# Nanobody variants against a LytTR family regulator

The surface this nanobody covers runs along loops and helical turns near the target's N terminus and onto a helical patch later in the chain, mixing charged and hydrophobic side chains. The target is a LytTR family transcriptional regulator from a Chitinophagaceae bacterium, possibly just one domain of it. Every structure here, and every gain, loss or tie, is computed rather than measured.

Target sequence: MQWKEGKEEVRIAHPTDFYPKKMILKQGTRNYLLDTKDIVYCYSQNKVVYIVDANNQKYISDKSLLRLETELDPRSFFKANRTQIINFNFIRSFVTHERSKMKVEMKALAKDQTILISQTRVNAFRQWLYQQL

Starting nanobody: QVQLQESGGGLVQAGGSLRLSCTYSGQTFSIVLMGWFRQAPGKERETVATIARSNGGTQYADAVKGRFTISRDNAKDTVYLEMNSLKPEDTAVYYCASIIYEGGRFYADNWGQGTQVTVSS

Computed backbone of the complex, before any changes:
Amino acid sequence: MQWKEGKEEVRIAHPTDFYPKKMILKQGTRNYLLDTKDIVYCYSQNKVVYIVDANNQKYISDKSLLRLETELDPRSFFKANRTQIINFNFIRSFVTHERSKMKVEMKALAKDQTILISQTRVNAFRQWLYQQL
Amino acid sequence: QVQLQESGGGLVQAGGSLRLSCTYSGQTFSIVLMGWFRQAPGKERETVATIARSNGGTQYADAVKGRFTISRDNAKDTVYLEMNSLKPEDTAVYYCASIIYEGGRFYADNWGQGTQVTVSS
């Protein structure tokens, strides 16, 4: 937790050059080649990491959510909480939720899926959002 | 808790070459980039080169493009800076740093002790 103190901000030109543009993901026994720009969100459930694409197709990732956070372009992807990563380009709306959390609606998300920004990450989320505009 | 150790600095004639090494250890899964930075006397520390953890993508400051090469050996947990065609203006303390992404920005979170590079004319 020393990242808030003693840190020096650095400028990274062309940050998209550092991140893979495609991933190999599983659906059952099949492997699929998915463009990362088509990933809507990633989530962890029952120790399995899932990735949902723009066509609402669900894939299994062999990488942890923490590893995905380091491999996905942080300009486009934000870790909303311990179990969910979301893509800026598919955010439809957001609203303040109980106890100063934030609820985020994704464009390709099924109606029963809920994305919550934890209270401790709301300020980081706002900063991240406005830096994309 | 990433620990970083630089080595390979020294005195070299203009036009010469040096290779810097940075060995890292500890918990690295939050790190998105590794970088080399330098600070000349009386100047601000500046970015020299970065390498992405995920895909090995590199970026260089304009002053070093074509002369310096950053690389990584994942088996040795080591990042290198090959410095060729060295100029007196490259004289500085060179630092290795781990870089994290937080709040929409990149931060150098952990630093090595630094290694001196002196280029004589």

Numbering is sequential along each chain, with no antibody scheme applied. All swaps are in the binder's CDR loops, and each mutant is built on the best design so far.

Mutant 1. Thr58 to Val in CDR2 and Ala108 to Leu in CDR3. The starting design has no reliable position on the target, so neither old residue has known contacts. Under these swaps, predicted interaction is about the same. The mutant cannot be placed with confidence either, and the starting design stays.

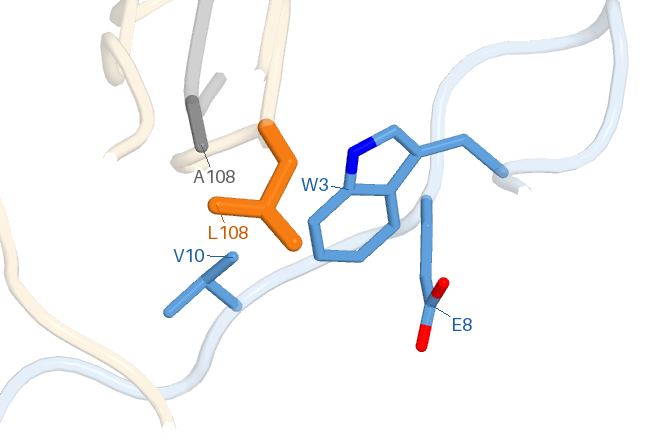
Ala108 to Leu near target Trp3, Glu8 and Val10, with the old side chain gray, the new one orange and target residues blue. The close-ups each come from a single predicted structure, whose polar contacts are dashed; the text counts only contacts that most of the models share.

Mutant 2. The same unplaced residues change again, Thr58 to Met and Ala108 to Met. If the binder takes on both, its predicted engagement is roughly preserved. Longer, more flexible hydrophobic side chains leave the binding mode just as uncertain and are not kept.

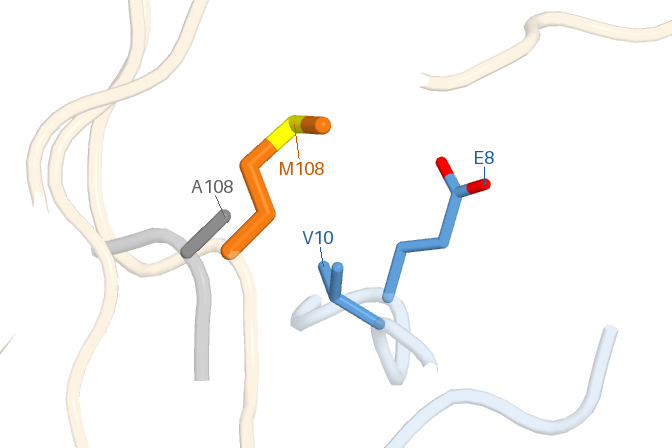
Ala108 to Met near target Glu8 and Val10.

Mutant 3. Arg53 to Gln in CDR2 and Arg105 to Lys in CDR3 replace two arginines with no assignable partners. This pair is predicted to outperform the starting design and becomes the best design so far. A defined complex appears, in which Lys105 lies against target Glu9 and forms a salt bridge with it, while Gln53 grazes target Thr70. The charge pairing plausibly helps, although arginine is also positive and neither swap is tested alone.

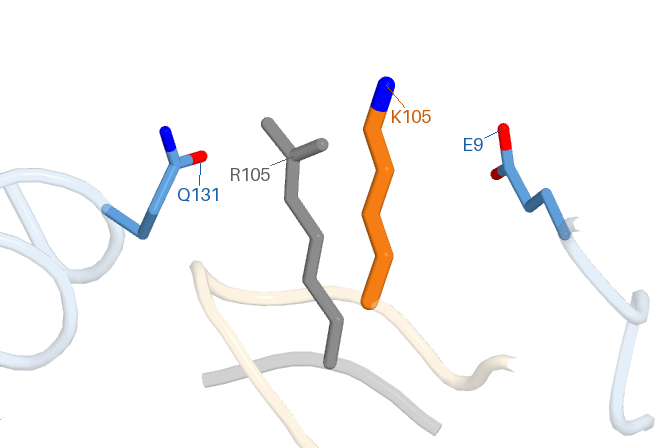
Arg105 to Lys with target Glu9 and Gln131.

Mutant 4. Phe29 to Trp and Leu33 to Asp in CDR1, with Gln59 to Leu in CDR2. Phe29 rests on target Leu66, and Leu33 on target Ile12 and Phe18. Gln59 touches target Ala13 and Phe18 and hydrogen-bonds to the Ala13 backbone. Under these swaps, predicted interaction is disfavoured. The complex becomes uncertain, perhaps because Asp33 brings charge to a hydrophobic patch and Leu59 cannot make the side-chain hydrogen bond.

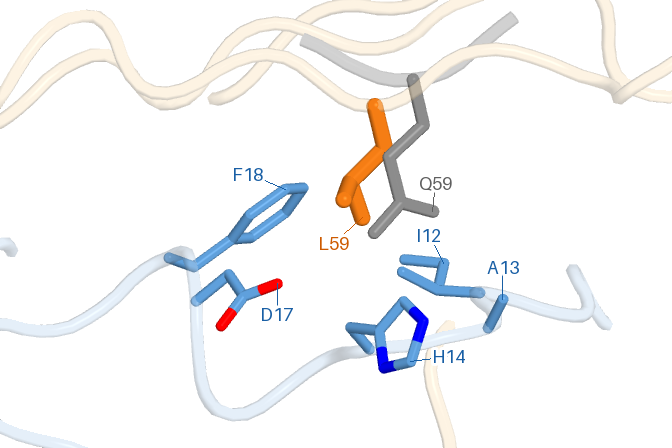
Gln59 to Leu with target Ile12, Ala13, His14 and Phe18.

Mutant 5. Ser54 to Ala in CDR2 and Phe106 to Tyr in CDR3. Ser54 hydrogen-bonds to the target's Phe18 backbone and touches its Tyr19. Phe106 pairs backbone to backbone with target Val10 and covers Ile12 and Pro15. With both swaps, engagement is expected to be about preserved, and they are not adopted. Ala54 gives up the hydrogen bond but touches target Tyr19 and Glu71. Tyr106 repeats the phenylalanine's contacts, its hydroxyl finding no partner.

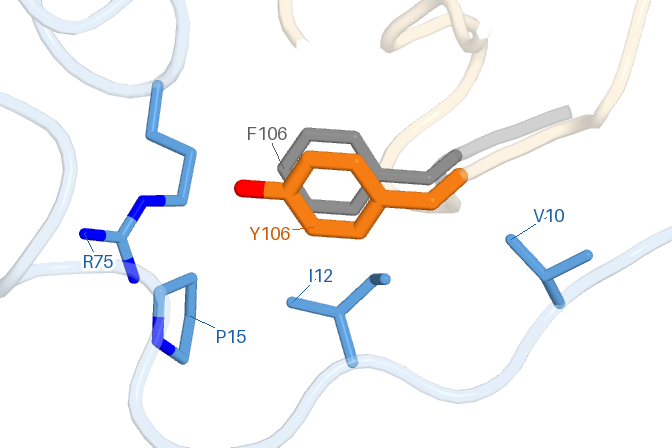
Phe106 to Tyr with target Val10, Ile12, Pro15 and Arg75.

Mutant 6. Phe29 to Ile and Phe106 to Ile replace the rings lying on target Leu66 and on target Ile12 and Pro15. Against the best design so far, this pair is predicted to underperform. No dependable placement remains. A branched side chain may cover the patch under position 106 less well than a flat ring, though either swap could be responsible.

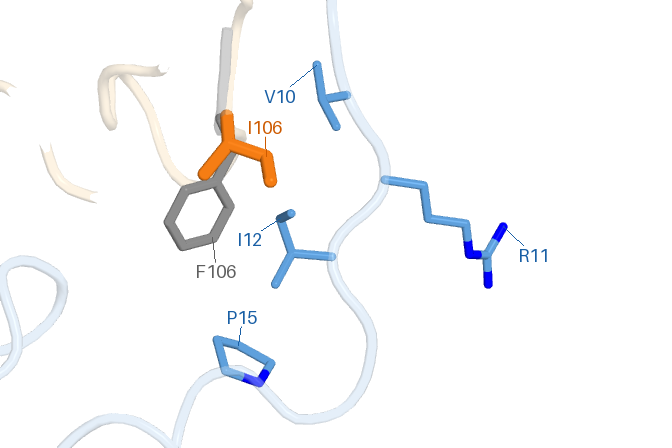
Phe106 to Ile, overlaid on the earlier design's pose, with target Val10, Ile12 and Pro15.

Mutant 7. Phe29 to Val, Val32 to Gly and Phe106 to Leu. The same two rings change, along with a CDR1 valine that brushes target Tyr19 and Pro74. Under these swaps, modelled interaction is disfavoured. The binder again has no clear position. The result fits a preference for a ring at 106, but glycine may also loosen CDR1.

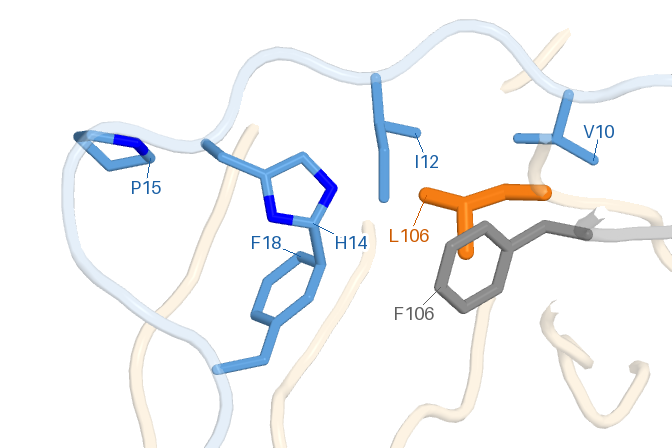
Phe106 to Leu with target Val10, Ile12, Pro15 and Phe18.

Mutant 8. Tyr101 to Gln and Ala108 to His, both in CDR3. Tyr101 leans on target Pro74 and Arg75, and Ala108 shares a backbone hydrogen bond with target Glu8. If the binder takes on both, its predicted engagement is impaired. The complex is poorly defined. Glutamine lacks the broad face that suits proline, and histidine may disturb the backbone pairing.

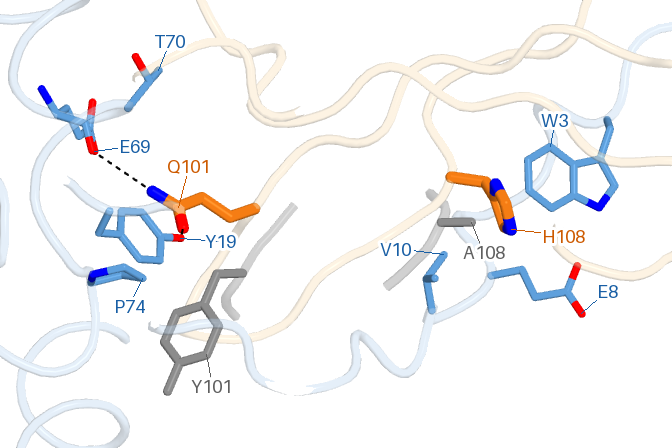
Tyr101 to Gln and Ala108 to His with target Glu8, Val10, Tyr19 and Pro74.

Mutant 9. Glu102 to Trp and Phe106 to Tyr, both in CDR3. Glu102 forms a salt bridge with target Lys7, and Phe106 covers target Ile12 and Pro15. This set is predicted to underperform the best design so far. Its placement is unreliable. Since Tyr106 is tolerated in mutant 5, suspicion falls on trading the charged partner of Lys7 for a bulky neutral ring.

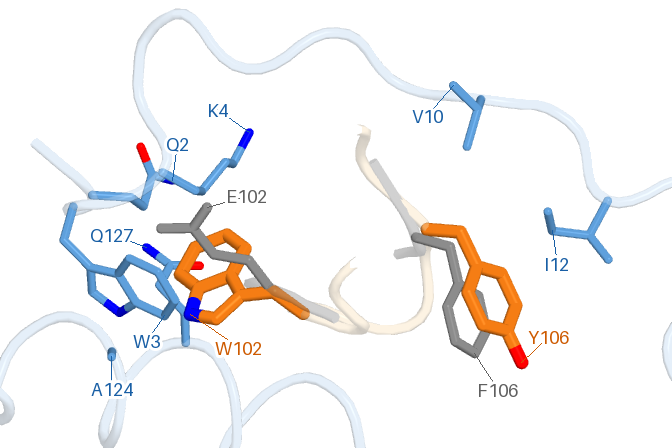
Phe106 to Tyr and Glu102 to Trp with target Trp3, Lys4, Val10 and Ile12.

Mutant 10. Ser54 to Gly and Gln59 to Phe change residues that hydrogen-bond to the target backbone at Phe18 and Ala13, respectively. Under these swaps, predicted interaction is disfavoured. No new contacts can be trusted. Alanine is tolerated at 54, so losing the glutamine's polar group or making CDR2 more flexible seems a likelier cause than losing the serine hydroxyl.

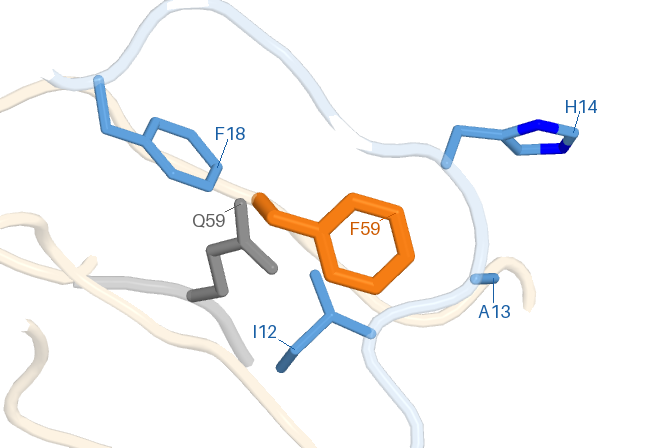
Gln59 to Phe with target Ile12, Ala13, His14 and Phe18.

Mutant 11. Tyr101 to Gln and Asp109 to Arg in CDR3. The tyrosine contacts target Pro74 and Arg75, and the aspartate lies against target Lys7. With these swaps, engagement will likely be impaired, the model suggests. The binding mode is unresolved. Arg109 could repel Lys7, but the missing ring at 101, shared with mutant 8, may be enough.

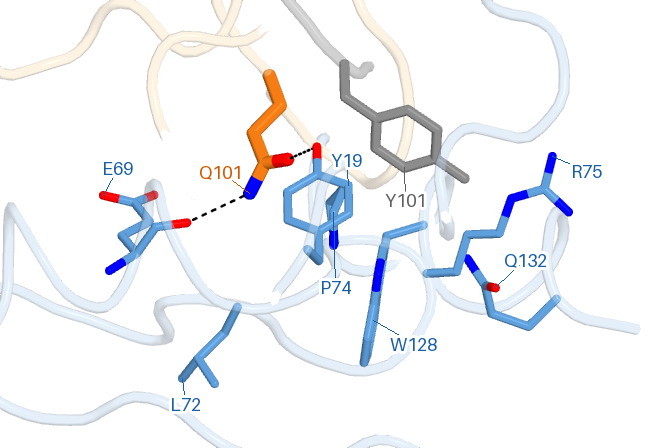
Tyr101 to Gln with target Tyr19, Pro74 and Arg75.

Mutant 12. Ser54 to Arg in CDR2 and Gly103 to Ala in CDR3. Ser54 sits against target Phe18 and Tyr19, and the Gly103 backbone hydrogen-bonds to target Gln131. The pair is predicted to fall behind the best design so far. The binder has no settled position. Arginine may be too large for this spot, or the CDR3 turn may need glycine's flexibility.

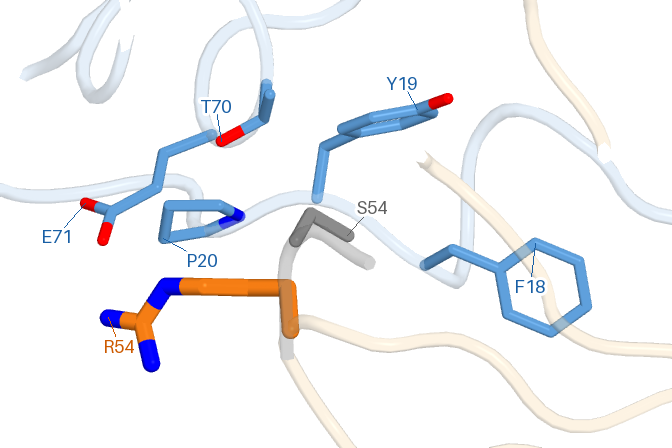
Ser54 to Arg with target Phe18, Tyr19, Pro20 and Glu71.

Mutant 13. Phe29 to Asp and Leu33 to Ala in CDR1, with Asn55 to Thr in CDR2. Phe29 touches target Leu66, and Leu33 target Ile12 and Phe18. Asn55 rests on target Phe18 and hydrogen-bonds to the backbone there and at Asp17. Under these swaps, predicted interaction is strongly favoured, giving a new best design so far.

The binder shifts on the target. Asp29 still touches Leu66, and its backbone now hydrogen-bonds to target Arg67 and Thr70. Ala33 keeps Phe18, which binder Val32 also reaches. Thr55 retains the Asp17 bond and lies on target Tyr19 and Pro20. Binder Ser54 moves from Phe18 and Tyr19 to target Pro20 and Glu71, and binder Gln59 loses its Ala13 bond. Less bulk in CDR1 may let the loops settle more closely, but no single swap can be credited.

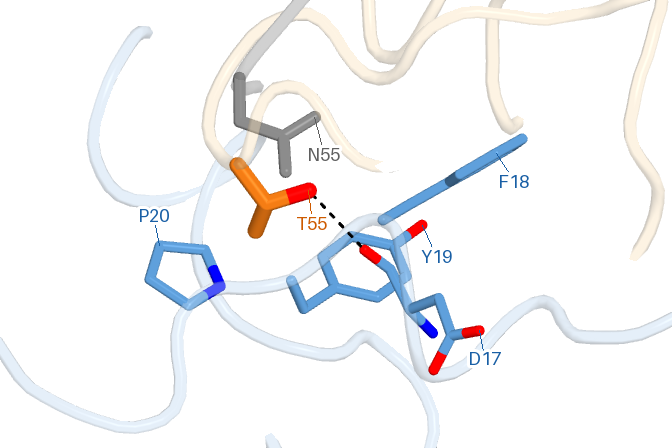
Asn55 to Thr with target Asp17, Phe18, Tyr19 and Pro20.

Mutant 14. Ser54 to Ala and Phe106 to Tyr, the pair from mutant 5. Ser54 now touches target Pro20 and Glu71 and hydrogen-bonds to Arg67. Phe106 pairs with the target's Val10 backbone and covers its Ile12, Pro15 and Phe18. If the binder takes on both, its predicted engagement is enhanced, and this becomes the best design so far. Ala54 loses only the hydrogen bond. Tyr106 keeps the ring's contacts and adds a hydrogen bond to target Tyr19. The shifted binder seems to offer the hydroxyl a partner it lacked earlier, although Ala54 may contribute too.

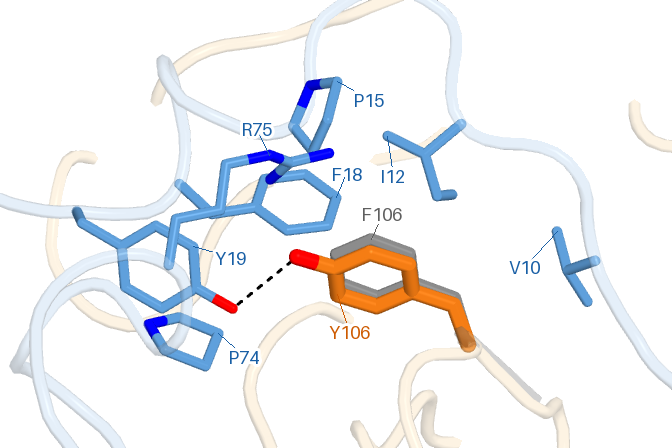
Phe106 to Tyr with target Ile12, Pro15, Phe18 and Tyr19.

Mutant 15. Ala33 to Pro in CDR1 and Tyr107 to Leu in CDR3. Ala33 touches target Phe18, and Tyr107 lies along target Lys7, Glu8 and Glu9. This set is predicted to underperform the best design so far by a wide margin. Both new residues keep those contacts, but CDR1 rearranges. Binder Asp29 leaves target Leu66 and Thr70 for Ser64, binder Ser30 and Ile31 reach Leu66 and Arg67, and binder Val32 loses Phe18. Proline may distort the loop, and leucine may suit the charged stretch poorly.

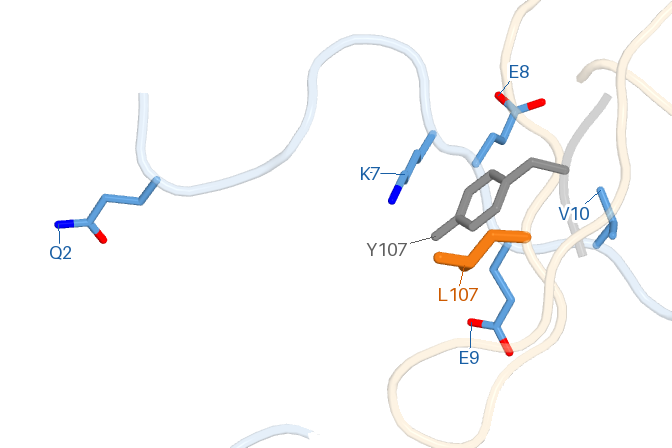
Tyr107 to Leu with target Lys7, Glu8 and Glu9.

Mutant 16. Ile31 to Leu in CDR1 and Tyr107 to Arg. Ile31 only skims target Thr70, while Tyr107 spans target Lys7 to Glu9. Under these swaps, predicted interaction is essentially unaffected, so they are not carried forward. Leu31 stays marginal. Arg107 touches target Lys7 and Glu8 and hydrogen-bonds to the Lys7 backbone. Binder Thr47, Thr50 and Tyr106 gain contacts with target Arg11, Phe18 and Tyr19, respectively, but binder Glu102 loses its salt bridge. The changes may simply cancel.

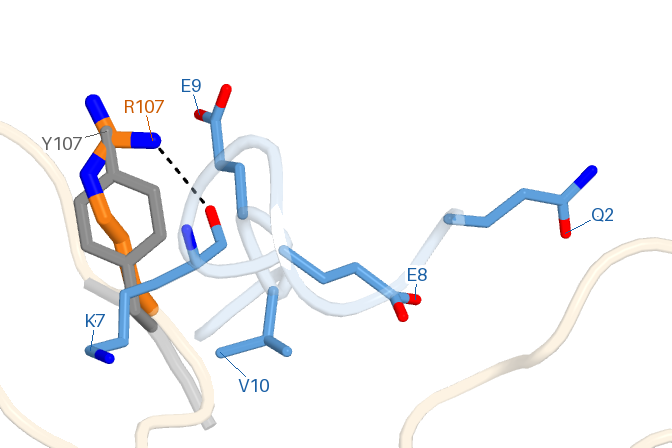
Tyr107 to Arg with target Lys7, Glu8 and Glu9.

Mutant 17. Val32 to Ser, Tyr101 to Phe and Tyr107 to Leu. The old residues touch target Phe18, Pro74 and the Lys7 to Glu9 stretch, respectively. If the binder takes on all three, its engagement is expected to be impaired. Those contacts survive, with Ser32 adding a hydrogen bond to target Tyr19, Phe101 reaching Arg75 and binder Thr55 reaching Phe18. However, binder Lys105 loses its salt bridge with target Glu9. That loss may matter, and Leu107 is a suspect shared with mutant 15, but the contacts do not settle the cause.

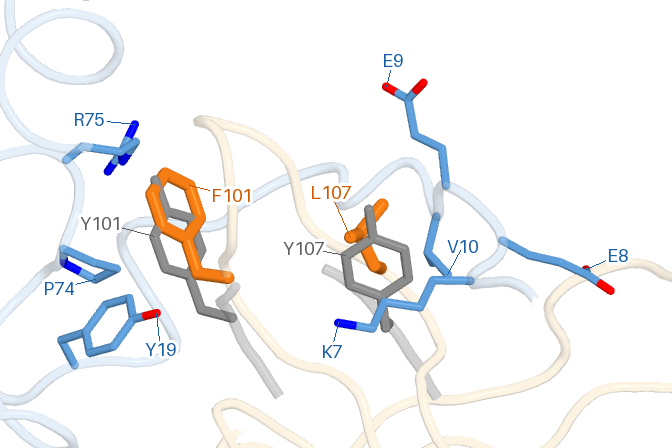
Tyr107 to Leu and Tyr101 to Phe with target Lys7, Glu8, Glu9, Pro74 and Arg75.

The best design overall is mutant 14, predicted to engage the target far better than the start and with a confidently modelled interface. It carries Phe29 to Asp, Leu33 to Ala, Arg53 to Gln, Ser54 to Ala, Asn55 to Thr, Arg105 to Lys and Phe106 to Tyr.

Final nanobody: QVQLQESGGGLVQAGGSLRLSCTYSGQTDSIVAMGWFRQAPGKERETVATIAQATGGTQYADAVKGRFTISRDNAKDTVYLEMNSLKPEDTAVYYCASIIYEGGKYYADNWGQGTQVTVSS

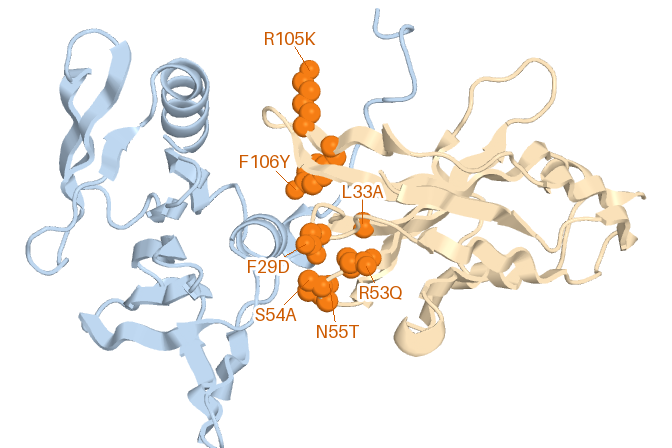
The whole final complex, with the target pale blue, the binder pale orange and side chains that differ from the start as orange spheres.

The predictions favor a CDR3 that runs along the target's charged loop, with binder Tyr106 and Ala108 pairing with the backbone of target Val10 and Glu8. Complementary charges flank it: binder Glu102 and Asp109 at target Lys7, binder Lys105 at Glu9, and framework Arg45 at Glu8. Position 106 suits an aromatic ring over target Ile12, Pro15 and Phe18, preferably tyrosine when it can reach Tyr19. Tyrosine also suits 101, against target Pro74, and 107, where arginine appears tolerable.

Around target Phe18 and Pro20, the predictions favor compact binder residues: Val32, Ala33, Ala54 and Thr55. They also favor Asp29 beside target Leu66 and Thr70, and keeping Gln59, which ends up hydrogen-bonded to the target's His14 backbone. They argue against aspartate or proline at 33, glycine or arginine at 54, hydrophobic residues at 59, glutamine at 101, aliphatic residues at 106 or 107, and removing the acids near target Lys7. Because swaps always come in groups, each single-position preference is an inference.